# Side-chain substitutions in a minibinder against ferrous iron transport protein A

The target is ferrous iron transport protein A from Lachnospiraceae.

Target sequence: MDMTIPLSKTKEGSKSTVIKLCSKGVMRRRFQDIGITEGTRIECIKKSPLGDPCAYLIGGTLIAIRNDDAKDIIVKIGR

Starting binder: MSELERVANKYAKYFKKFNVTKSDLEKVPKDQIVVLEVPKKNGKTKPIKIYQDGEGNAFVVAKRDEDDKEDLIELIIGIAILLYLLKKEKKQQ

Predicted structure:
Amino acid sequence: MDMTIPLSKTKEGSKSTVIKLCSKGVMRRRFQDIGITEGTRIECIKKSPLGDPCAYLIGGTLIAIRNDDAKDIIVKIGR
Amino acid sequence: MSELERVANKYAKYFKKFNVTKSDLEKVPKDQIVVLEVPKKNGKTKPIKIYQDGEGNAFVVAKRDEDDKEDLIELIIGIAILLYLLKKEKKQQ
Repeated sequence: MDMTIPLSKTKEGSKSTVIKLCSKGVMRRRFQDIGITEGTRIECIKKSPLGDPCAYLIGGTLIAIRNDDAKDIIVKIGR
Repeated sequence: MSELERVANKYAKYFKKFNVTKSDLEKVPKDQIVVLEVPKKNGKTKPIKIYQDGEGNAFVVAKRDEDDKEDLIELIIGIAILLYLLKKEKKQQ
């Protein structure tokens, strides 16, 4: 069963696919510039000790994103 | 000890390794991607891309590198936290 959740709620080591980018304004444009669009695959690599921010892997690129921004990236996780 | 100082202490070794200072981060303008060049062992530099919106939201980007992968992960996390805390502190003044 596939789960649709905010990227900020994914667990360390999980792999997911972007379903919808809900970010608005300049942040939306910047996410798109670095390759976060519908269909993009993202792996949650590491959560900081407090769970925020988290580091993600997108292709060959490591990206640290705060949960407030990552929550607007909606992903699908398969079992 | 302030939350800013606590975070700075926790990530200090990564900031030292990559020669990243508080001043470097205070100079990042809002709403544009800025490149910070950090040192590598071979005398060359590695770009770290930073975006922040002036409201405490940021993302930090580094191309994956086999030699420093774990330390780069910690560095970009530390930068993102510090950018948030620096903006939060500035708003309260």

All structures and binding effects described here are computed predictions, and none is an experimental measurement.

## The binder's third helix and third strand

The first mutant changes binder Glu74 to Ile and Ile76 to Tyr, and predicted affinity falls sharply, so the starting design remains the template, the best design so far. Both sites are on the third helix. Ile76 lies against target Leu62, Ile63 and Ala64, whereas tyrosine keeps only Leu62. Ile74 cannot form the salt bridge to target Lys46, but binder Glu70 takes it over, which makes the poorer packing at 76 the likelier cause.

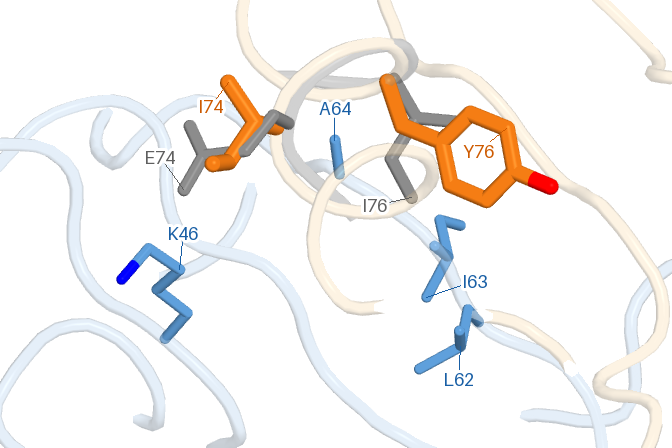
Ile76 to Tyr and Glu74 to Ile, with old side chains gray, new ones orange, and target Lys46, Leu62, Ile63 and Ala64 blue. Each close-up shows one of several predicted models, with close polar atoms joined by dashes; only those that persist from model to model count as bonds in the text.

Lys63 to Arg with Ile81 to Leu is predicted to be neutral and is not kept. Either basic residue at 63, on the third strand, only grazes target Gly60 and Thr61, and on the helix leucine meets target Pro53 as isoleucine does. Neither substitution changes much chemically.

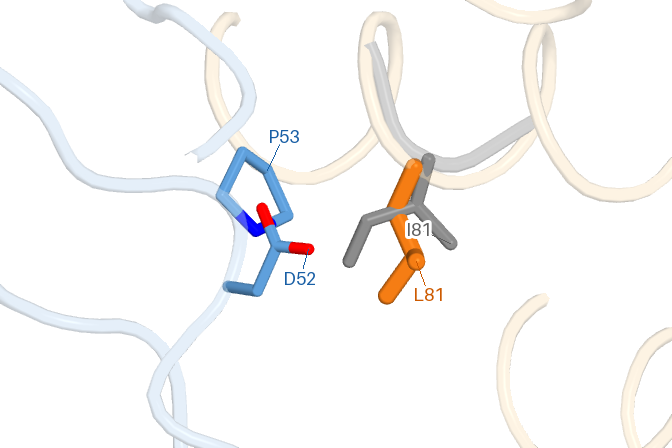
Ile81 to Leu beside target Asp52 and Pro53.

Predicted affinity falls with Lys63 to Ile and Ile73 to Phe, and the template stands. Position 63 stays at the margin. Binder Ile73 rests against target Lys46 and Leu62; the phenyl ring keeps Leu62 but trades Lys46 for Ile45, so a smaller aliphatic group may fit this spot better.

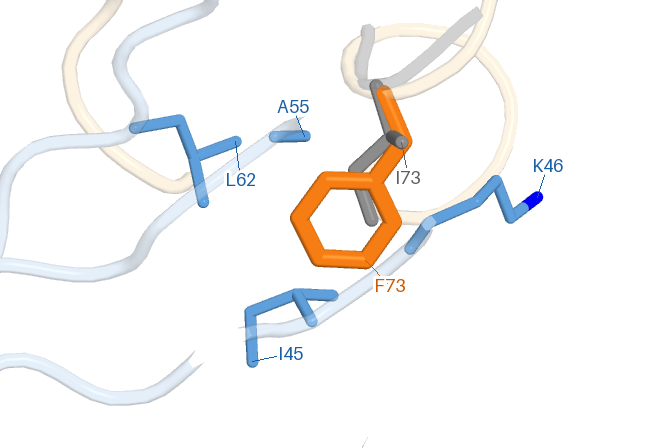
Ile73 to Phe among target Ile45, Lys46, Ala55 and Leu62.

The mutant combining Phe59 to Tyr, Val61 to Phe and Tyr84 to Asp is predicted to be deleterious and is dropped. Binder Phe59 reaches from the third strand to both the target's helix (Met27, Arg30, Phe31, Ile34) and its strand (Ile63, Ile65). Tyrosine hydrogen-bonds to target Asp69 but gives up much of that packing, while the new Phe61 picks up target Ile34. Asp84 replaces ring packing against target Arg66 with a salt bridge. The added polar bonds apparently do not repay the losses.

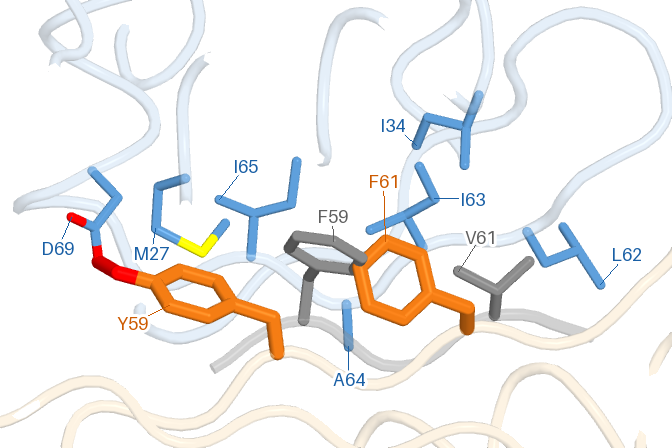
Phe59 to Tyr and Val61 to Phe, with target Met27, Ile34, Ile63, Ile65 and Asp69.

Together, Lys63 to Pro, Arg64 to Lys, Asp67 to Glu and Glu74 to Asn leave predicted affinity about where it is, and none is adopted. In the loop after the strand, Lys64 loses target Leu57 but preserves the main-chain hydrogen bond to target Gly60. Pro63 is peripheral, and neither acid at 67 holds a contact. Asn74 hydrogen-bonds to target Lys46, suggesting that the salt bridge is dispensable.

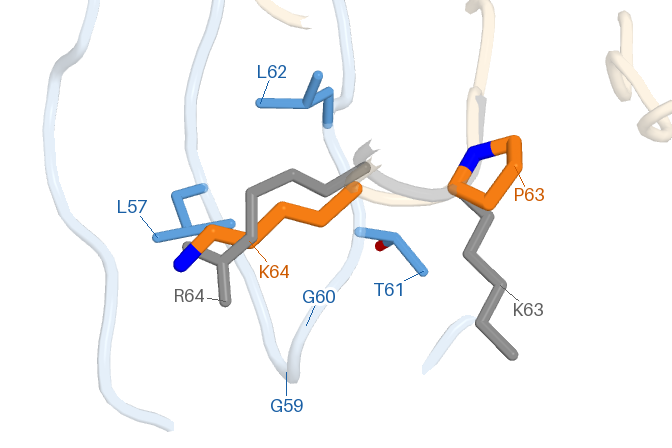
Arg64 to Lys and Lys63 to Pro near target Leu57, Gly60, Thr61 and Leu62.

With Lys10 to Leu, Ala62 to Tyr, Ile73 to Asp and Glu74 to Tyr, predicted affinity falls steeply, leaving the template unchanged. Leu10, on the first helix, gains packing against target Pro49. Binder Tyr62 keeps its backbone bond to target Leu62, and Tyr74 touches target Lys46 without a salt bridge. Asp73 has the same neighbours as isoleucine, but now sets a carboxylate against target Leu62. Desolvating that charge is a plausible cost, though the substitutions cannot be separated.

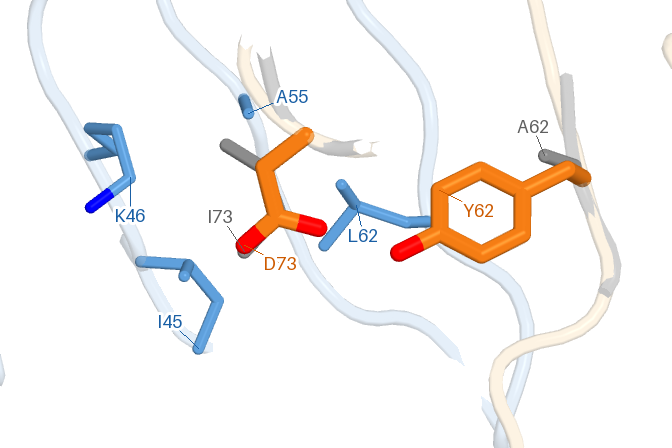
Ile73 to Asp and Ala62 to Tyr, with target Ile45, Lys46, Ala55 and Leu62.

## Around target Pro53 and Asp69

Asn57 to Gly with Ile77 to Leu is predicted to be beneficial, and this mutant becomes the template. On the third helix, Leu77 retains isoleucine's contacts with target Lys46, Pro53 and Ala55 and extends to Ser48 and Cys54. In the loop before the third strand, glycine largely withdraws from target Asp69, while neighbouring binder Gly56 gains a backbone hydrogen bond to target Arg66. Binder Asp53 now meets target Met27, though it also approaches the like-charged Asp69. Fuller helix packing, a more pliable loop, or both could account for the gain.

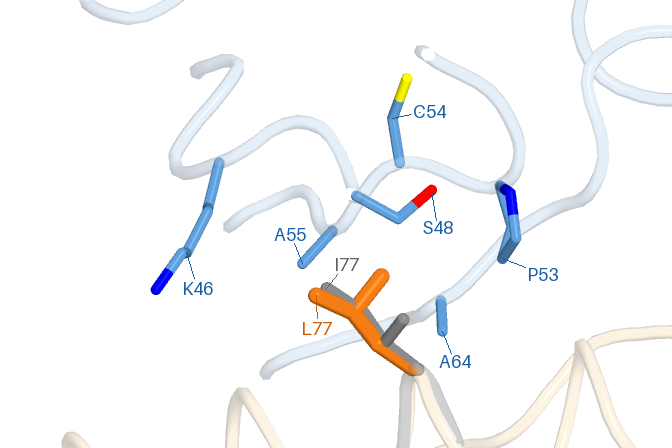
Ile77 to Leu against target Lys46, Ser48, Pro53, Cys54 and Ala55.

On this template, Gly57 to Tyr and Lys63 to Leu lower predicted affinity and are discarded. Leu63 hardly engages the target. Tyr57 lies against target Asp68 and Asp69, while binder Asp53 and Asp31 lose target Met27 and Val26, respectively. The ring may disturb how the loop sits beside the target's helix.

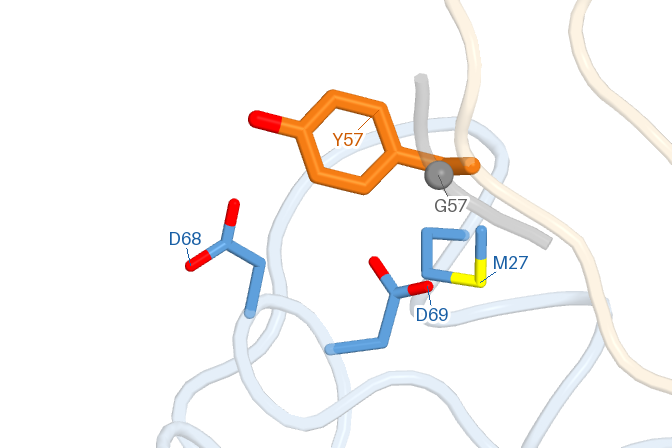
Gly57 to Tyr near target Met27, Asp68 and Asp69.

Predicted affinity holds steady with Lys10 to Phe and Arg64 to Ser, so the template is retained. Phenylalanine touches target Pro49, as Lys10 now does. Ser64 gives up target Leu57 but keeps its contact with Leu62 and its backbone bond to Gly60, so a long side chain seems unnecessary here.

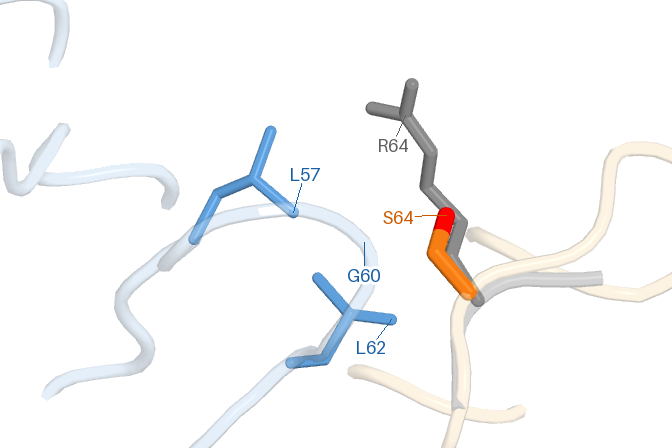
Arg64 to Ser beside target Leu57, Gly60 and Leu62.

Combining Asp53 to Ile, Phe59 to Tyr and Leu77 to Val is predicted to be strongly deleterious, and the mutant is set aside. Valine is too short to reproduce leucine's packing and only skims the surface around target Pro53. Ile53 spreads over target Val26, Met27 and Arg30, but binder Asp31 and Tyr51 lose Val26. Tyr59 keeps phenylalanine's contacts this time, although its hydroxyl may be costly in such nonpolar surroundings. The clearest structural loss is at 77.

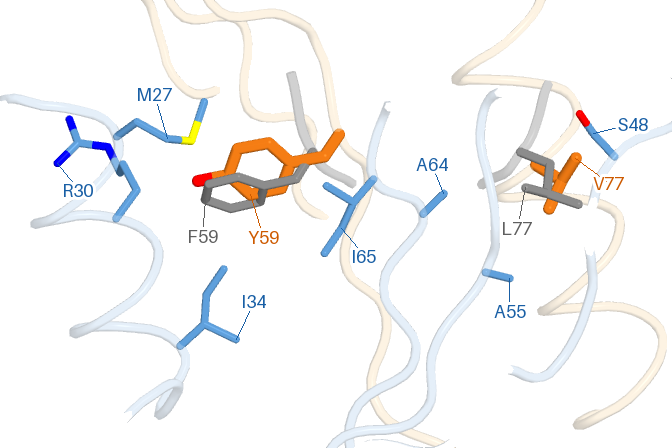
Phe59 to Tyr and Leu77 to Val, with target Met27, Arg30, Ile34, Ser48, Ala55 and Ile65.

## The target's helix and its Lys46 to Ala55 segment

Ile33 to Lys, Val60 to Tyr and Tyr84 to Glu bring a large fall in predicted affinity and are not carried forward. Binder Ile33, in a loop, leans on target Arg30; lysine lets go, perhaps through charge repulsion, and binder Tyr51 also loses target Val26 and Met27. Tyr60 keeps the backbone bond to target Ala64 and adds packing there. Glu84 swaps ring contact with target Arg66 for a salt bridge, which, as with aspartate, does not rescue the mutant.

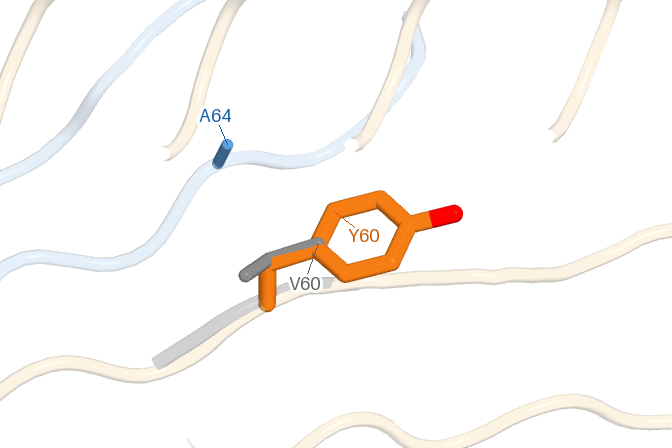
Val60 to Tyr beside target Ala64.

For Gly57 to Trp with Ala62 to Leu, predicted affinity falls, and the template stays. Tryptophan reaches target Met27, Arg30, Phe31 and Ile34, the patch that binder Phe59 occupies in the template. The backbone bond at binder position 62 moves from target Leu62 to Gly60, and binder Ala58 loses its bond to target Asp69. The new packing seems to come at the expense of the original strand pairing.

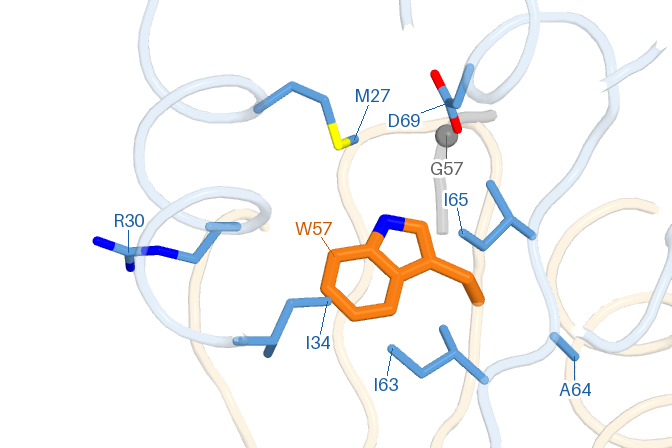
Gly57 to Trp near target Met27, Arg30, Ile34 and Asp69, with the old binder superposed on the new pose.

Lys10 to Gly and Glu74 to Trp are predicted to be neutral as a pair and are not retained. Glycine abandons target Pro49, and tryptophan lies against target Lys46 in place of the salt bridge. That such drastic substitutions register so little suggests neither original interaction is essential.

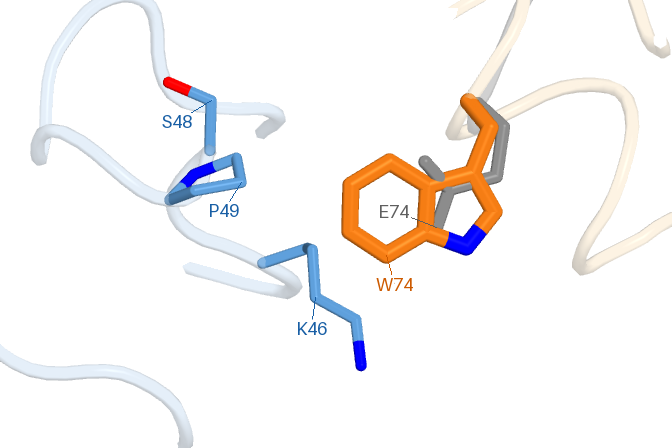
Glu74 to Trp, with target Lys46, Ser48 and Pro49.

Predicted affinity drops sharply with Ile33 to Tyr and Leu77 to Tyr, so both are rejected. Tyr33 keeps target Arg30 and bonds to its backbone. Tyr77 keeps leucine's partners, adds target Lys47 and bonds to the backbone of Lys46 and Ser48. These contacts do not explain the fall. Binder Ala80 and Lys10 do lose target Pro53 and Pro49, respectively, so the larger ring may prop the surfaces apart.

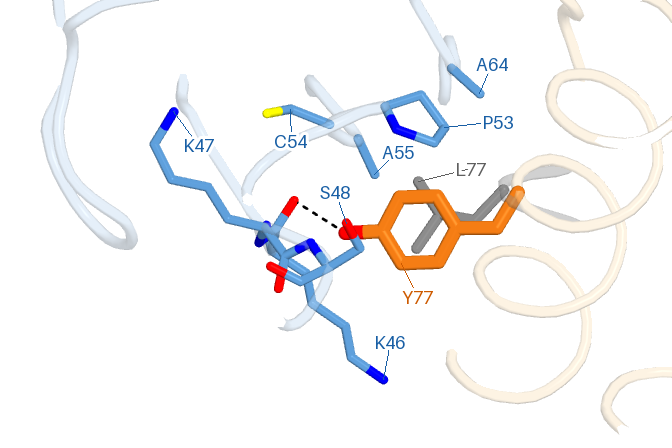
Leu77 to Tyr against target Lys46, Lys47, Ser48, Pro53, Cys54 and Ala55.

With Lys10 to Met, Tyr51 to Phe and Ala80 to Thr, predicted affinity rises, and all three enter the template. On the second strand, Phe51 covers target Val26, Met27 and Arg30 just as tyrosine does, with no hydroxyl to desolvate. On the third helix, Thr80 keeps target Pro53 and adds Arg66, while Met10 only brushes target Pro49. Positions 51 and 80 are the likelier contributors, but neither is tested alone.

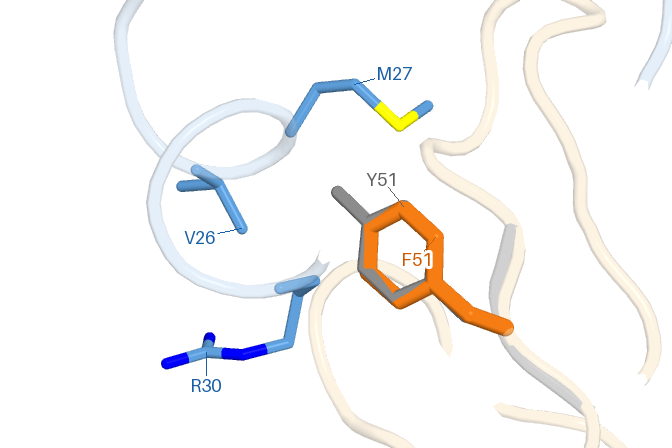
Tyr51 to Phe over target Val26, Met27 and Arg30.

## The paired strand and its flanking loops

The mutant carrying Ala58 to Val, Val61 to Ala, Lys63 to Arg and Ile81 to Ser is predicted to be beneficial and takes over as the template. Val58, a good strand former, keeps the backbone bond to target Asp69 and adds packing against Arg66. The smaller Ala61 releases target Ile34 but holds Ile63, which binder Phe59 now also reaches. Binder Asp31 gains a backbone hydrogen bond with target Arg30, though Thr80 loses target Arg66. Arg63 stays peripheral, and Ser81 mostly leaves target Pro53. A better-seated strand is one reasonable reading.

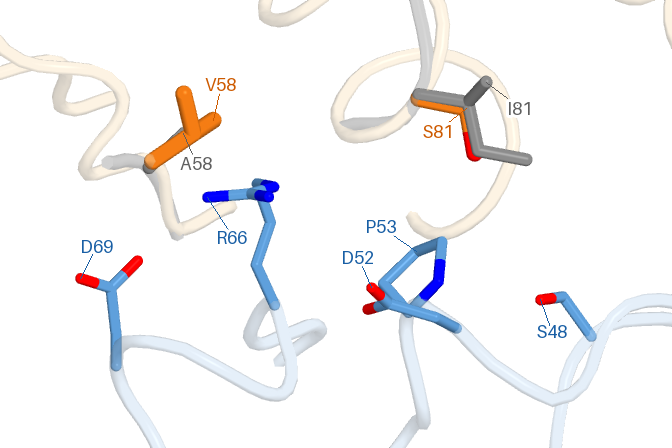
Ala58 to Val and Ile81 to Ser, with target Ser48, Asp52, Pro53, Arg66 and Asp69.

Gly57 to Met with Leu77 to Tyr is predicted to be severely deleterious and goes no further. Met57 reaches target Met27, Phe31 and Asp69, but binder Val58 loses target Arg66. Tyr77 again bonds to the backbone of target Lys46, with its packing shifted toward Lys47 and Pro49. Bulk at either site has accompanied earlier falls, so crowding at both is plausible.

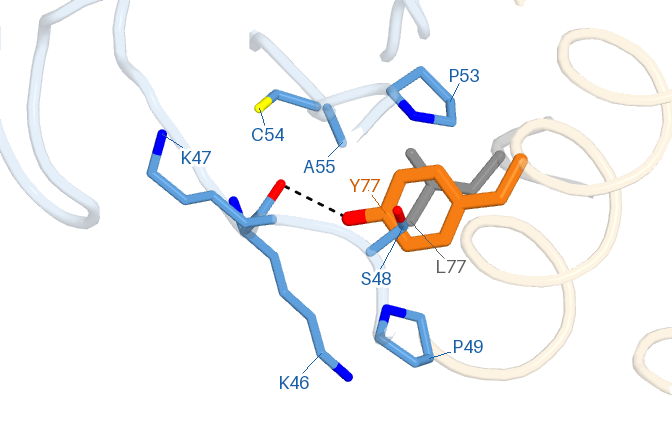
Leu77 to Tyr among target Lys46, Lys47, Ser48, Pro49 and Pro53.

Predicted affinity falls heavily with Asp53 to Ile, Val58 to Ile, Ala62 to Arg and Arg63 to Tyr, and the template is unaltered. Ile58 loses target Arg66 and Asp69 and meets Phe31 instead. Binder Arg62 bonds to target Thr61 but loses the main-chain pairing with Leu62, which Tyr63 now touches. Although Ile53 gains target Met27 and Arg30, binder Ile33 and Phe51 lose contacts on that helix. The binder appears to have slipped out of register.

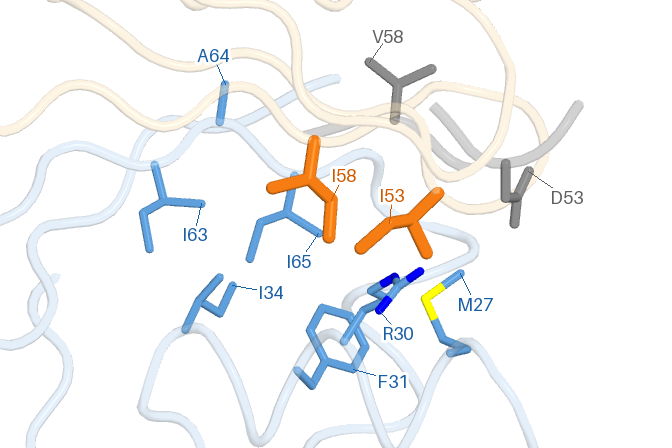
Val58 to Ile and Asp53 to Ile near target Met27, Arg30, Phe31 and Ile34, with the old binder superposed on the new pose.

Ile33 to Thr and Arg64 to Lys make no appreciable difference to predicted affinity and are left out. Thr33 scarcely reaches target Arg30, and binder Asp31 loses its bond to that residue, so these loop contacts seem expendable. Lys64 again sheds target Leu57 while keeping the backbone bond to Gly60.

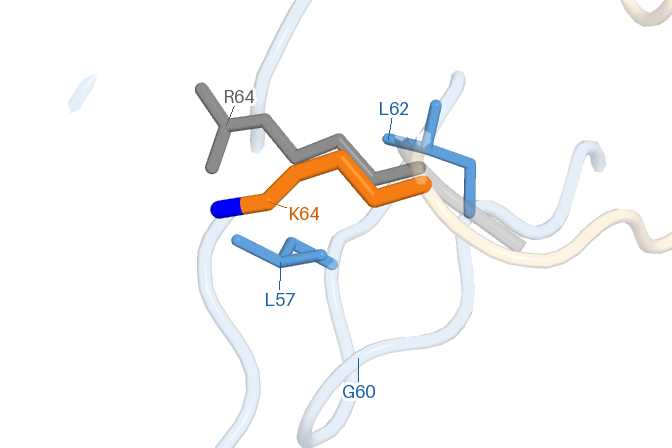
Arg64 to Lys beside target Leu57, Gly60 and Leu62.

## The interface as a whole

The best design carries Lys10 to Met, Tyr51 to Phe, Asn57 to Gly, Ala58 to Val, Val61 to Ala, Lys63 to Arg, Ile77 to Leu, Ala80 to Thr and Ile81 to Ser. Its predicted affinity is far above that of the starting binder, and its interface is modelled with confidence.

Final binder: MSELERVANMYAKYFKKFNVTKSDLEKVPKDQIVVLEVPKKNGKTKPIKIFQDGEGGVFVAARRDEDDKEDLIELILGITSLLYLLKKEKKQQ

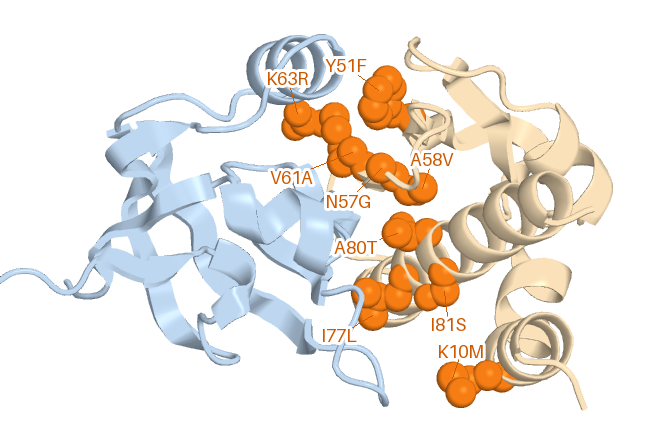
The final complex, with the target pale blue, the binder pale orange and the side chains that differ from the start as orange spheres.

The predictions favor a binder that pairs its backbone with the target's, joining binder positions 60, 62 and 64 to target Ala64, Leu62 and Gly60. Compact side chains suit this stretch of the binder: glycine at 57, valine at 58 and 60, and alanine at 61 and 62. Phenylalanines at 51 and 59 cover the target's helix around Met27 and Arg30. On the binder's third helix, the preference is for medium aliphatic residues, with Ile73 and Ile76 against target Leu62 and Leu77 against target Pro53 and Ala55, supported by Thr80 and by Tyr84 on target Arg66. Binder positions 10, 63, 64, 74 and 81 accept more variety.

The predictions disfavor bulk at binder positions 57 and 62, aromatic rings at 60, 73, 76 and 77, valine at 77, isoleucine at 53, tyrosine at 59, and acids at 73 or 84. Because every mutant combines substitutions, each of these preferences is an inference. Overall, the models reward close nonpolar packing around an undisturbed strand pairing more consistently than extra salt bridges or side-chain hydrogen bonds.